Side-chain recognition between a minibinder and a Trypanosoma ubiquinone biosynthesis protein

The target, a ubiquinone biosynthesis protein from Trypanosoma or possibly one domain of it: MKASFLVAVRKELLEKASELVPNYGFANASLFHTALGALQEKNEYKDNKIIADVDFAQLFPRGFPIALVEHIVENTNKAAHVRLEESFNKNTILDYVAKNSGSYQVGQYKLPGVKNVVEEAISTKIEALLPYVEYWPEAVALELKPANVPFAVKNLSEFVDNICYYAERMENLGAVIASGNLLLQSRLYYPTVHRDVDKKGHERHQQETDEERFWRGFSSSIPLSGGPQVGGGLLNYGWYIKRTKVLTVFSLAMFSFVGEGKGYSGDTRAMIRCIIDTLL

The starting design, a 94-residue minibinder: SLDRILKSAARFLVKLVEADGDPDGVFFVIKIFARLFKAVFNSNGDDDDDDDTEEVKKLLREFAKKLIERLKEEELIDEDVDKEAILDWLLDDD

Folding the sequences together gives this model.
Amino acid sequence: MKASFLVAVRKELLEKASELVPNYGFANASLFHTALGALQEKNEYKDNKIIADVDFAQLFPRGFPIALVEHIVENTNKAAHVRLEESFNKNTILDYVAKNSGSYQVGQYKLPGVKNVVEEAISTKIEALLPYVEYWPEAVALELKPANVPFAVKNLSEFVDNICYYAERMENLGAVIASGNLLLQSRLYYPTVHRDVDKKGHERHQQETDEERFWRGFSSSIPLSGGPQVGGGLLNYGWYIKRTKVLTVFSLAMFSFVGEGKGYSGDTRAMIRCIIDTLL
Amino acid sequence: SLDRILKSAARFLVKLVEADGDPDGVFFVIKIFARLFKAVFNSNGDDDDDDDTEEVKKLLREFAKKLIERLKEEELIDEDVDKEAILDWLLDDD
């Protein structure tokens, strides 16, 4: 039996089962069989020839319920990552600065910061988990079984690491822009026509674009000693974003969200913001 | 709204015990949450109306009692273990 077929069957079965969780929970034995039945009614599986031969015990070696939980956790982590990349990528930030350049010039406006990154990621993940909220204690209980803990830790670590990456990026960018506001505005409006501006007061003779020079300076300008001369390790200034603090904020938000039951009645962002303001 | 947040978080821990989680993992979750609760409470809750705080403490004690009973059922701790000493250590009242 082809490996590509088994990967597709596994994925589609988990997708179908995730739609059924709000009615069945994670541990209900009928969930697997109902999802399998729904998959078998699709045109590409309707002949039932090869699905009947699939060894599902090998497809789900730690069981179907935990595979489903991990599928949902991974998908919601991915949704949060996509949201962070959409909201805090280089082009989005440059466009934001350009649109607010007048306010920024007088110091009235700040770029999105660490708190904004954390709020956006946690909001996205928690809202993506809303359909499963009534049964999420079952999901956590499954993750806490000893065989599953390493995978749960890995998934949680990846979520926290993604948050810390974007939060660190935004904090570093904020520091550079605060120290060089006029230069940033010039480079945002005329990035290629301002190549010669980089030589003012500097010993730089590089054959790079103005944008590349800006981002290289951005990466190297977060001071340990108050200067941009600290190379190589600037992205390691992760002490601003402790994994422990981000994990604590997420855990409290998640416990509160699930403990409340049918969601926070539209107050989810306010709840998350309250936690962030308290702990960060 | 901080009191609502803490009350709801404690309710999750009760739901987790009821979902029959692994006792060792649930103990670990309780300790982390107890530290989170204490940190948040100490920074913002010293001067508030304590009725919601006392309800959160009650929920945490009920959760801890259920967990200890479960650990005894799973033979992970001895039947003669001092339940109140464990509760005090777990809730970090010191």

The site is largely helical and nonpolar. The binder's first helix lies across a patch formed by target Pro137, Val140, Ala141 and Leu144, and reaches target Leu252, Phe255, Glu260 and Ile275. Its second helix runs from target Leu144 past Phe255 toward Thr248 and Leu279. All structures and binding effects here are computed rather than measured, and could be mistaken. Each design is compared with the working design, the best one so far.

1. As a result of mutating leucine 16 to tryptophan and asparagine 44 to tyrosine, predicted affinity decreases. Trp16, in the binder's first helix, covers the same target residues as leucine: Val140, Ala141 and Leu144. Binder loop position 44, previously without a steady partner, now rests against target Lys245 and hydrogen-bonds to it. These contacts do not explain the loss, and neither mutation is kept.

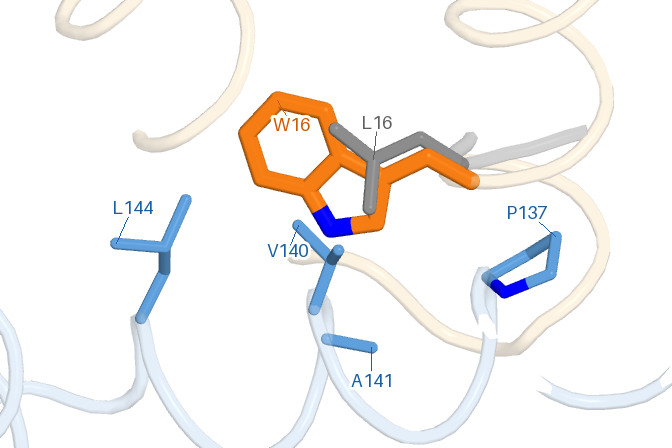
Leucine 16 to tryptophan beside target Val140, Ala141 and Leu144, with the old side chain gray, the new one orange and target residues blue. In every panel, a dashed line is a polar contact in that particular model; the description keeps to bonds found in a majority of the models.

2. Changing serine 8 to arginine and leucine 36 to asparagine is a predicted gain for binding. In the first helix, Arg8 still lies against target Ser256 and Glu260, but replaces serine's hydrogen bond to Glu260 with a salt bridge. In the second, position 36 shifts from target Thr248 to Thr244. Binder Asn44 gains a hydrogen bond to the backbone of target Leu279, while binder Arg4 loses its bridge to Glu260 and Ile5 its backbone bond to Ser256. The new charge pair is a plausible contributor, though the mutations are not separated. Both enter the working design.

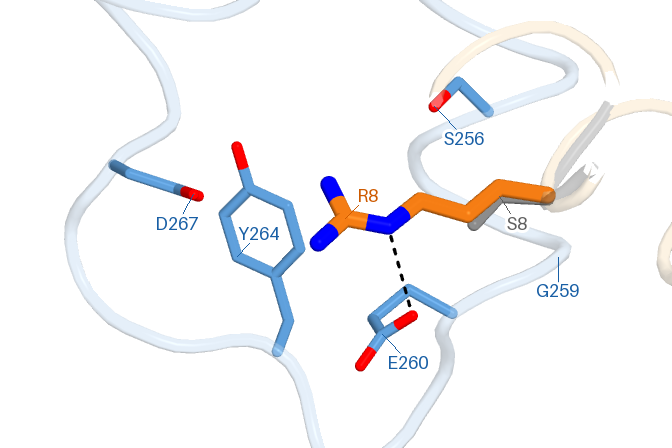
Serine 8 to arginine, with target Ser256, Gly259 and Glu260.

3. The mutant combining valine 40 to isoleucine and asparagine 44 to tyrosine is classified by prediction as affinity-reducing. Valine, in the second helix, touches target Thr244, Lys245, Thr248 and Leu279; the longer isoleucine retains only Lys245 and Thr248. Tyr44 merely grazes the target, forfeiting asparagine's hydrogen bonds to Lys245 and the Leu279 backbone. Added bulk may unseat this end of the helix, and the working design stands.

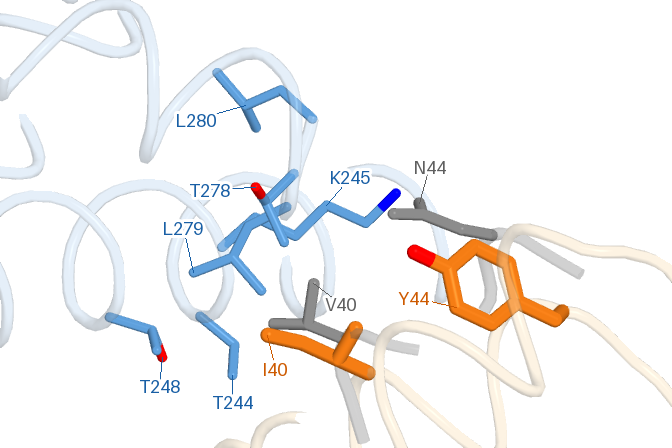
Valine 40 to isoleucine and asparagine 44 to tyrosine, near target Lys245, Thr248 and Leu279.

4. Mutating valine 40 to threonine strengthens predicted binding to the target. Threonine has nearly the shape of valine, with a hydroxyl in place of a methyl group. It gives up target Thr244, stays against Lys245, Thr248 and Leu279, and adds a hydrogen bond to Thr248. The backbone of binder Asn36 also bonds to Thr248, although binder Phe41 slips off Leu279. This lone mutation earns the credit, probably by supplying a polar partner without extra volume, and is carried forward.

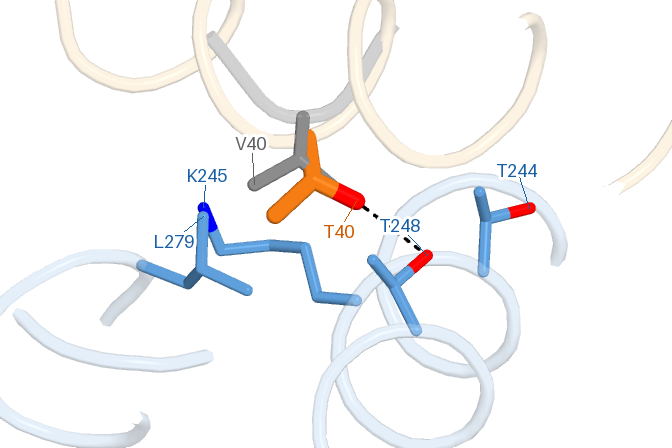
Valine 40 to threonine among target Thr244, Lys245, Thr248 and Leu279.

5. In the variant with leucine 2 to phenylalanine and phenylalanine 33 to methionine, the binder's modelled hold on the target is far weaker. Phe2, at the start of the first helix, settles on target Leu252 and Thr278, where leucine only brushed the surface. In the second helix, Phe33 spans target Ser251, Leu252 and Phe255, whereas methionine reaches only Phe255. Binder Leu13 and Val29 pick up Phe255, but Asn36 loses its bond to target Thr248 and Thr40 its packing there. Removing a broad, rigid ring may disturb the whole helix, though Phe2 could share the blame. Both mutations are dropped.

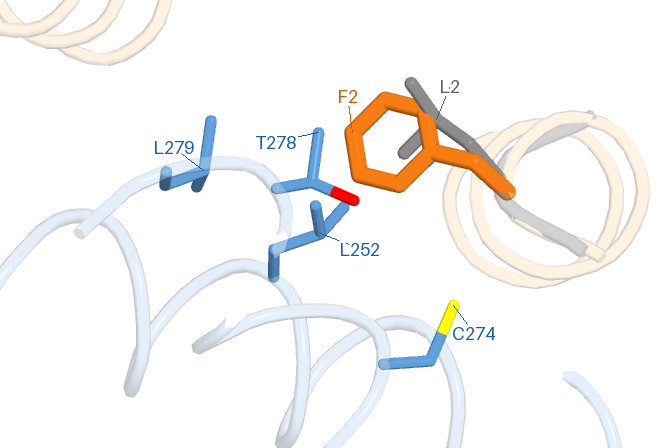
Leucine 2 to phenylalanine, with target Leu252, Cys274 and Thr278.

6. In predicted binding, the variant with aspartate 20 to serine and glutamate 62 to asparagine is improved. Position 20, in the first helix, touches target Ala141 before and after, and position 62, in the third, has no steady target contact. Binder Lys15 loses a hydrogen bond to the backbone of target Gly259. The contacts leave the gain unexplained; shedding negative charge beside a nonpolar patch is one possibility. Both mutations join the working design.

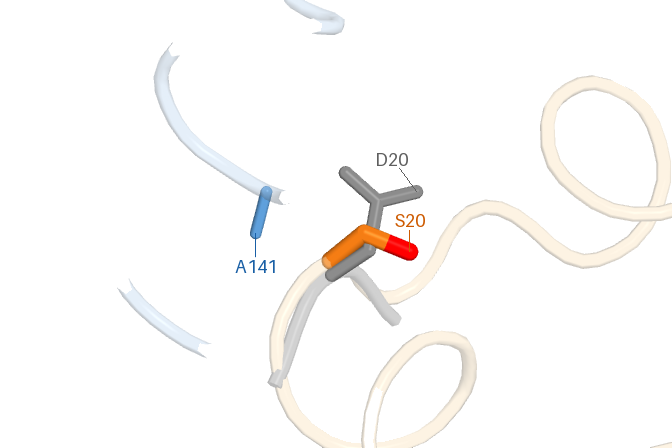
Aspartate 20 to serine next to target Ala141.

7. With leucine 16 to asparagine and phenylalanine 33 to tryptophan, computed affinity falls. Asn16 exchanges packing on target Val140, Ala141 and Leu144 for a hydrogen bond to the backbone of Pro137. Trp33 keeps target Leu252 and Phe255 and hydrogen-bonds to Ser251, while binder Ala19 leaves Pro137 and Asn36 loses its bond to Thr248. The new polar links apparently fail to repay the lost nonpolar burial, though either mutation could be responsible. Neither is retained.

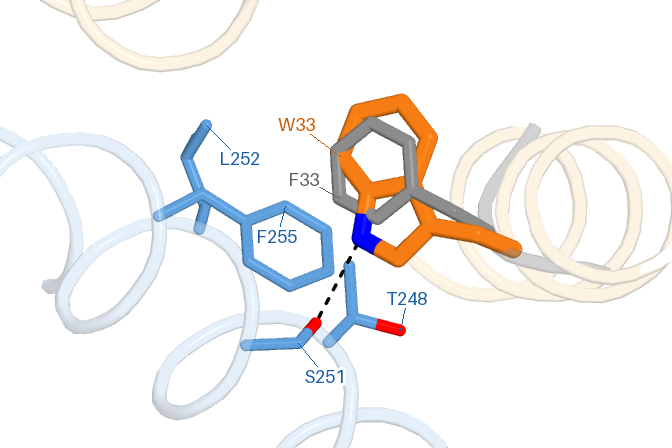
Phenylalanine 33 to tryptophan, with target Ser251, Leu252 and Phe255.

8. The pairing of phenylalanine 41 to methionine and isoleucine 68 to valine is predicted to be binding-neutral. Flexible Met41, in the second helix, packs against target Leu279, which the ring only skimmed. Position 68, in the third helix, has no steady target partner either way. Closer contact at this edge brings no evident benefit, and the working design stays.

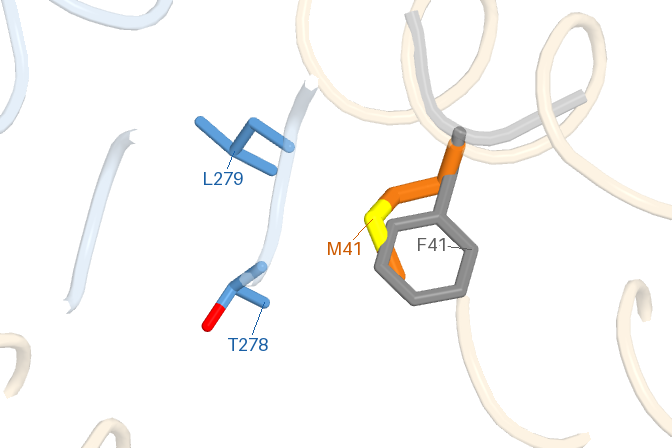
Phenylalanine 41 to methionine near target Thr278 and Leu279.

9. The mutant carrying leucine 16 to tryptophan and asparagine 44 to lysine has a predicted classification of affinity-neutral. Trp16 keeps leucine's partners and adds a hydrogen bond to the backbone of target Val140, while binder Val29 loses target Leu144. Lys44 trades asparagine's bonds for others to the backbones of target Asp277 and Thr278, and lies along Thr278, Leu279 and Leu280. Comparison with design 1 casts suspicion on Tyr44 there, although the backgrounds differ and lysine could mask a cost of tryptophan. Neither mutation is adopted.

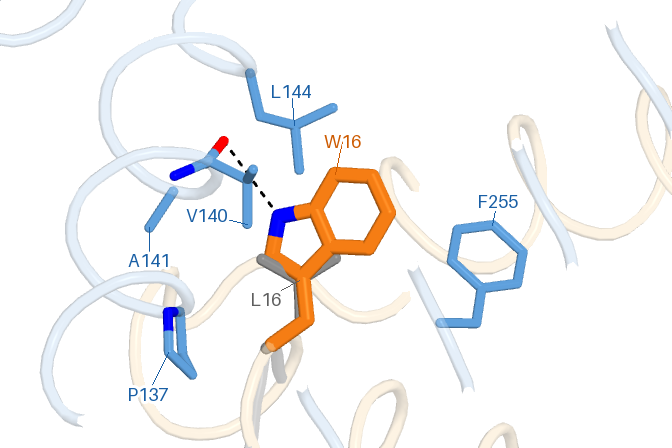
Leucine 16 to tryptophan, with target Pro137, Val140, Ala141 and Leu144.

10. Mutating isoleucine 5 to alanine and glutamate 79 to aspartate leaves predicted binding essentially unchanged. In the first helix, Ile5 touches target Leu252, Met271, Cys274 and Ile275; alanine keeps only Leu252 and Ile275. Binder Leu6 now meets Leu252, perhaps compensating. Loop position 79 makes no steady target contact, and the working design remains.

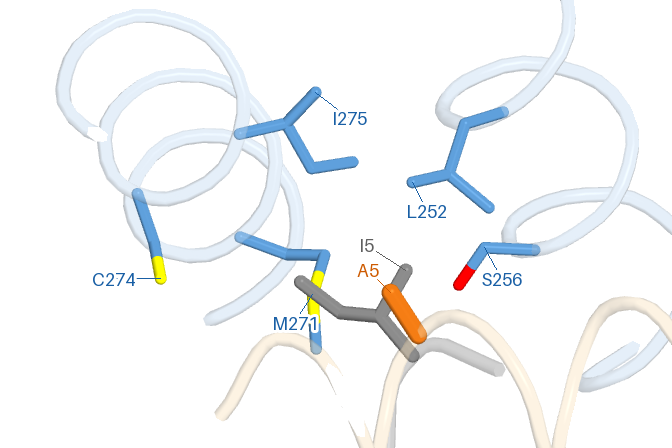
Isoleucine 5 to alanine, facing target Leu252, Met271, Cys274 and Ile275.

11. In the variant with isoleucine 5 to alanine and alanine 39 to isoleucine, the expected hold on the target is about the same. Ala5 again releases target Met271 and Cys274 as binder Leu6 engages Leu252. Ile39, in the second helix, turns a glancing touch on target Thr244 into packing, with no apparent net reward. The pair is set aside.

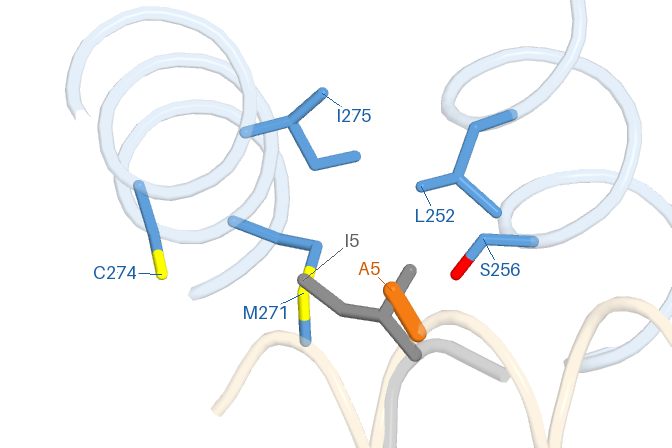
Isoleucine 5 to alanine, with target Leu252, Ser256 and Ile275.

12. In modelled binding, the variant with isoleucine 5 to alanine and leucine 87 to isoleucine is effectively unchanged. Position 87, in the fourth helix, has no steady target contact, and Ala5 and Leu6 behave as before. The same result with different companion mutations suggests that isoleucine's reach to target Met271 and Cys274 is dispensable. The working design is unaltered.

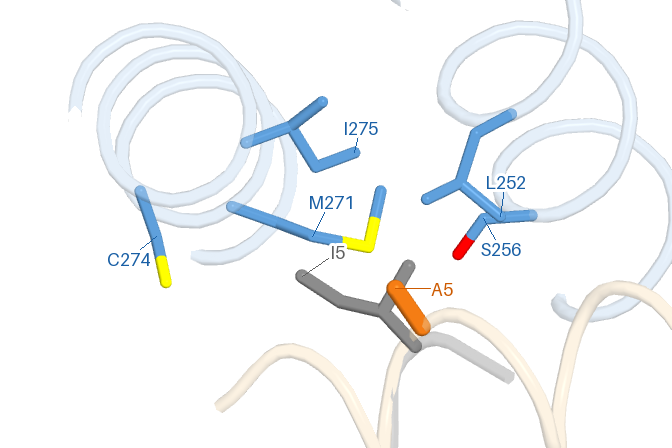
Isoleucine 5 to alanine near target Met271, Cys274 and Ile275.

13. After mutation of isoleucine 5 to valine and glycine 45 to asparagine, predicted affinity holds. Valine, like alanine, retains just target Leu252 and Ile275, again suggesting tolerance of smaller nonpolar groups. Loop position 45 finds no steady partner, and binder Lys15 regains its bond to the backbone of target Gly259. Neither mutation is carried forward.

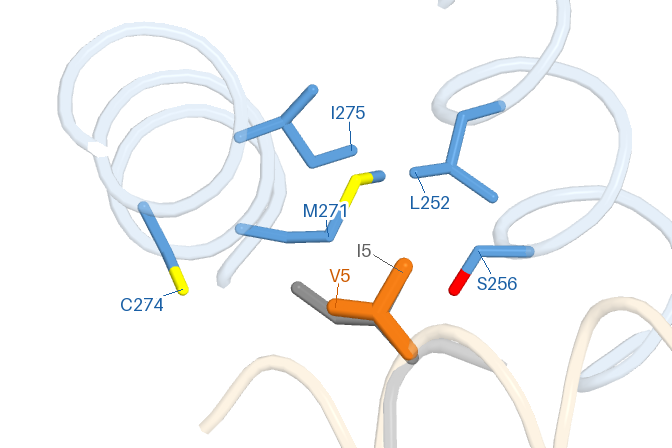
Isoleucine 5 to valine, with target Leu252, Met271, Cys274 and Ile275.

14. The mutation of glutamate 75 to glycine is computed to be binding-neutral. This binder loop position has no steady target contact in either form, so the lost charge and added flexibility seem to matter little. The glutamate stays.

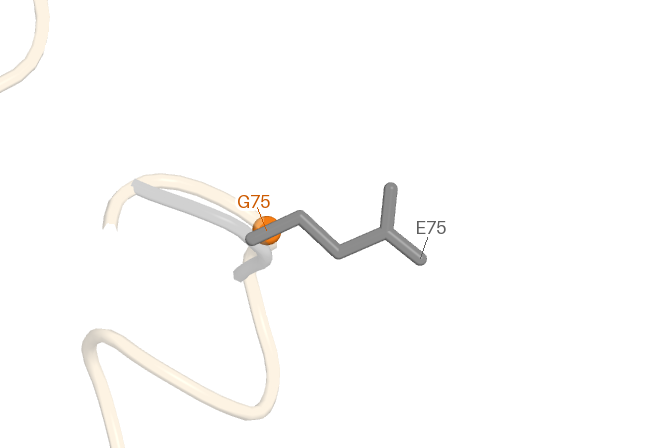
Glutamate 75 to glycine, with no target residue close enough to be drawn.

The best overall is design 6, which carries serine 8 to arginine, aspartate 20 to serine, leucine 36 to asparagine, valine 40 to threonine and glutamate 62 to asparagine. It is predicted to bind far better than the starting design, with a confidently modelled interface.

Its sequence: SLDRILKRAARFLVKLVEASGDPDGVFFVIKIFARNFKATFNSNGDDDDDDDTEEVKKLLRNFAKKLIERLKEEELIDEDVDKEAILDWLLDDD

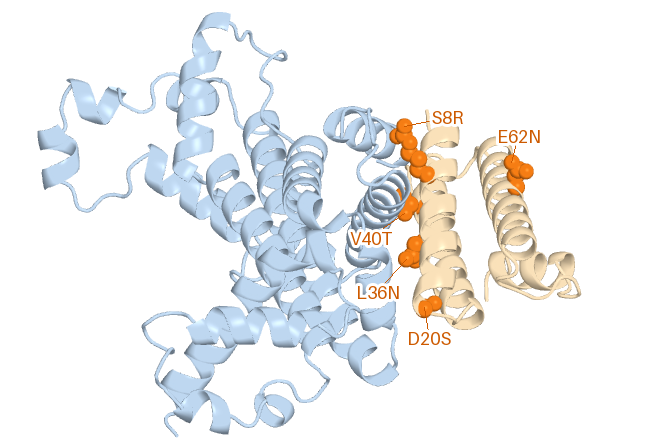
The final complex, with the target pale blue, the binder pale orange and side chains that differ from the start as orange spheres.

Against this target, the predictions favor a nonpolar center bordered by well-placed polar groups. Binder Phe12, never varied, and Phe33 flank target Phe255, while Leu16 covers target Val140, Ala141 and Leu144. At one border, binder Arg8 and Arg11 pair with target Glu260. At the other, compact Thr40 and the backbone of Asn36 hydrogen-bond to target Thr248, and Asn44 links to Lys245 and the Leu279 backbone. Threonine at 40 is the only gain traced to a single mutation; Arg8, Asn36 and the uncharged Ser20 and Asn62 are favored as members of pairs. Binder position 5 accepts smaller nonpolar side chains, and extra packing at 39 or 41 shows no benefit. On the evidence of paired mutations, the predictions argue against replacing Phe33, making position 16 polar, enlarging position 40 or placing tyrosine at 44.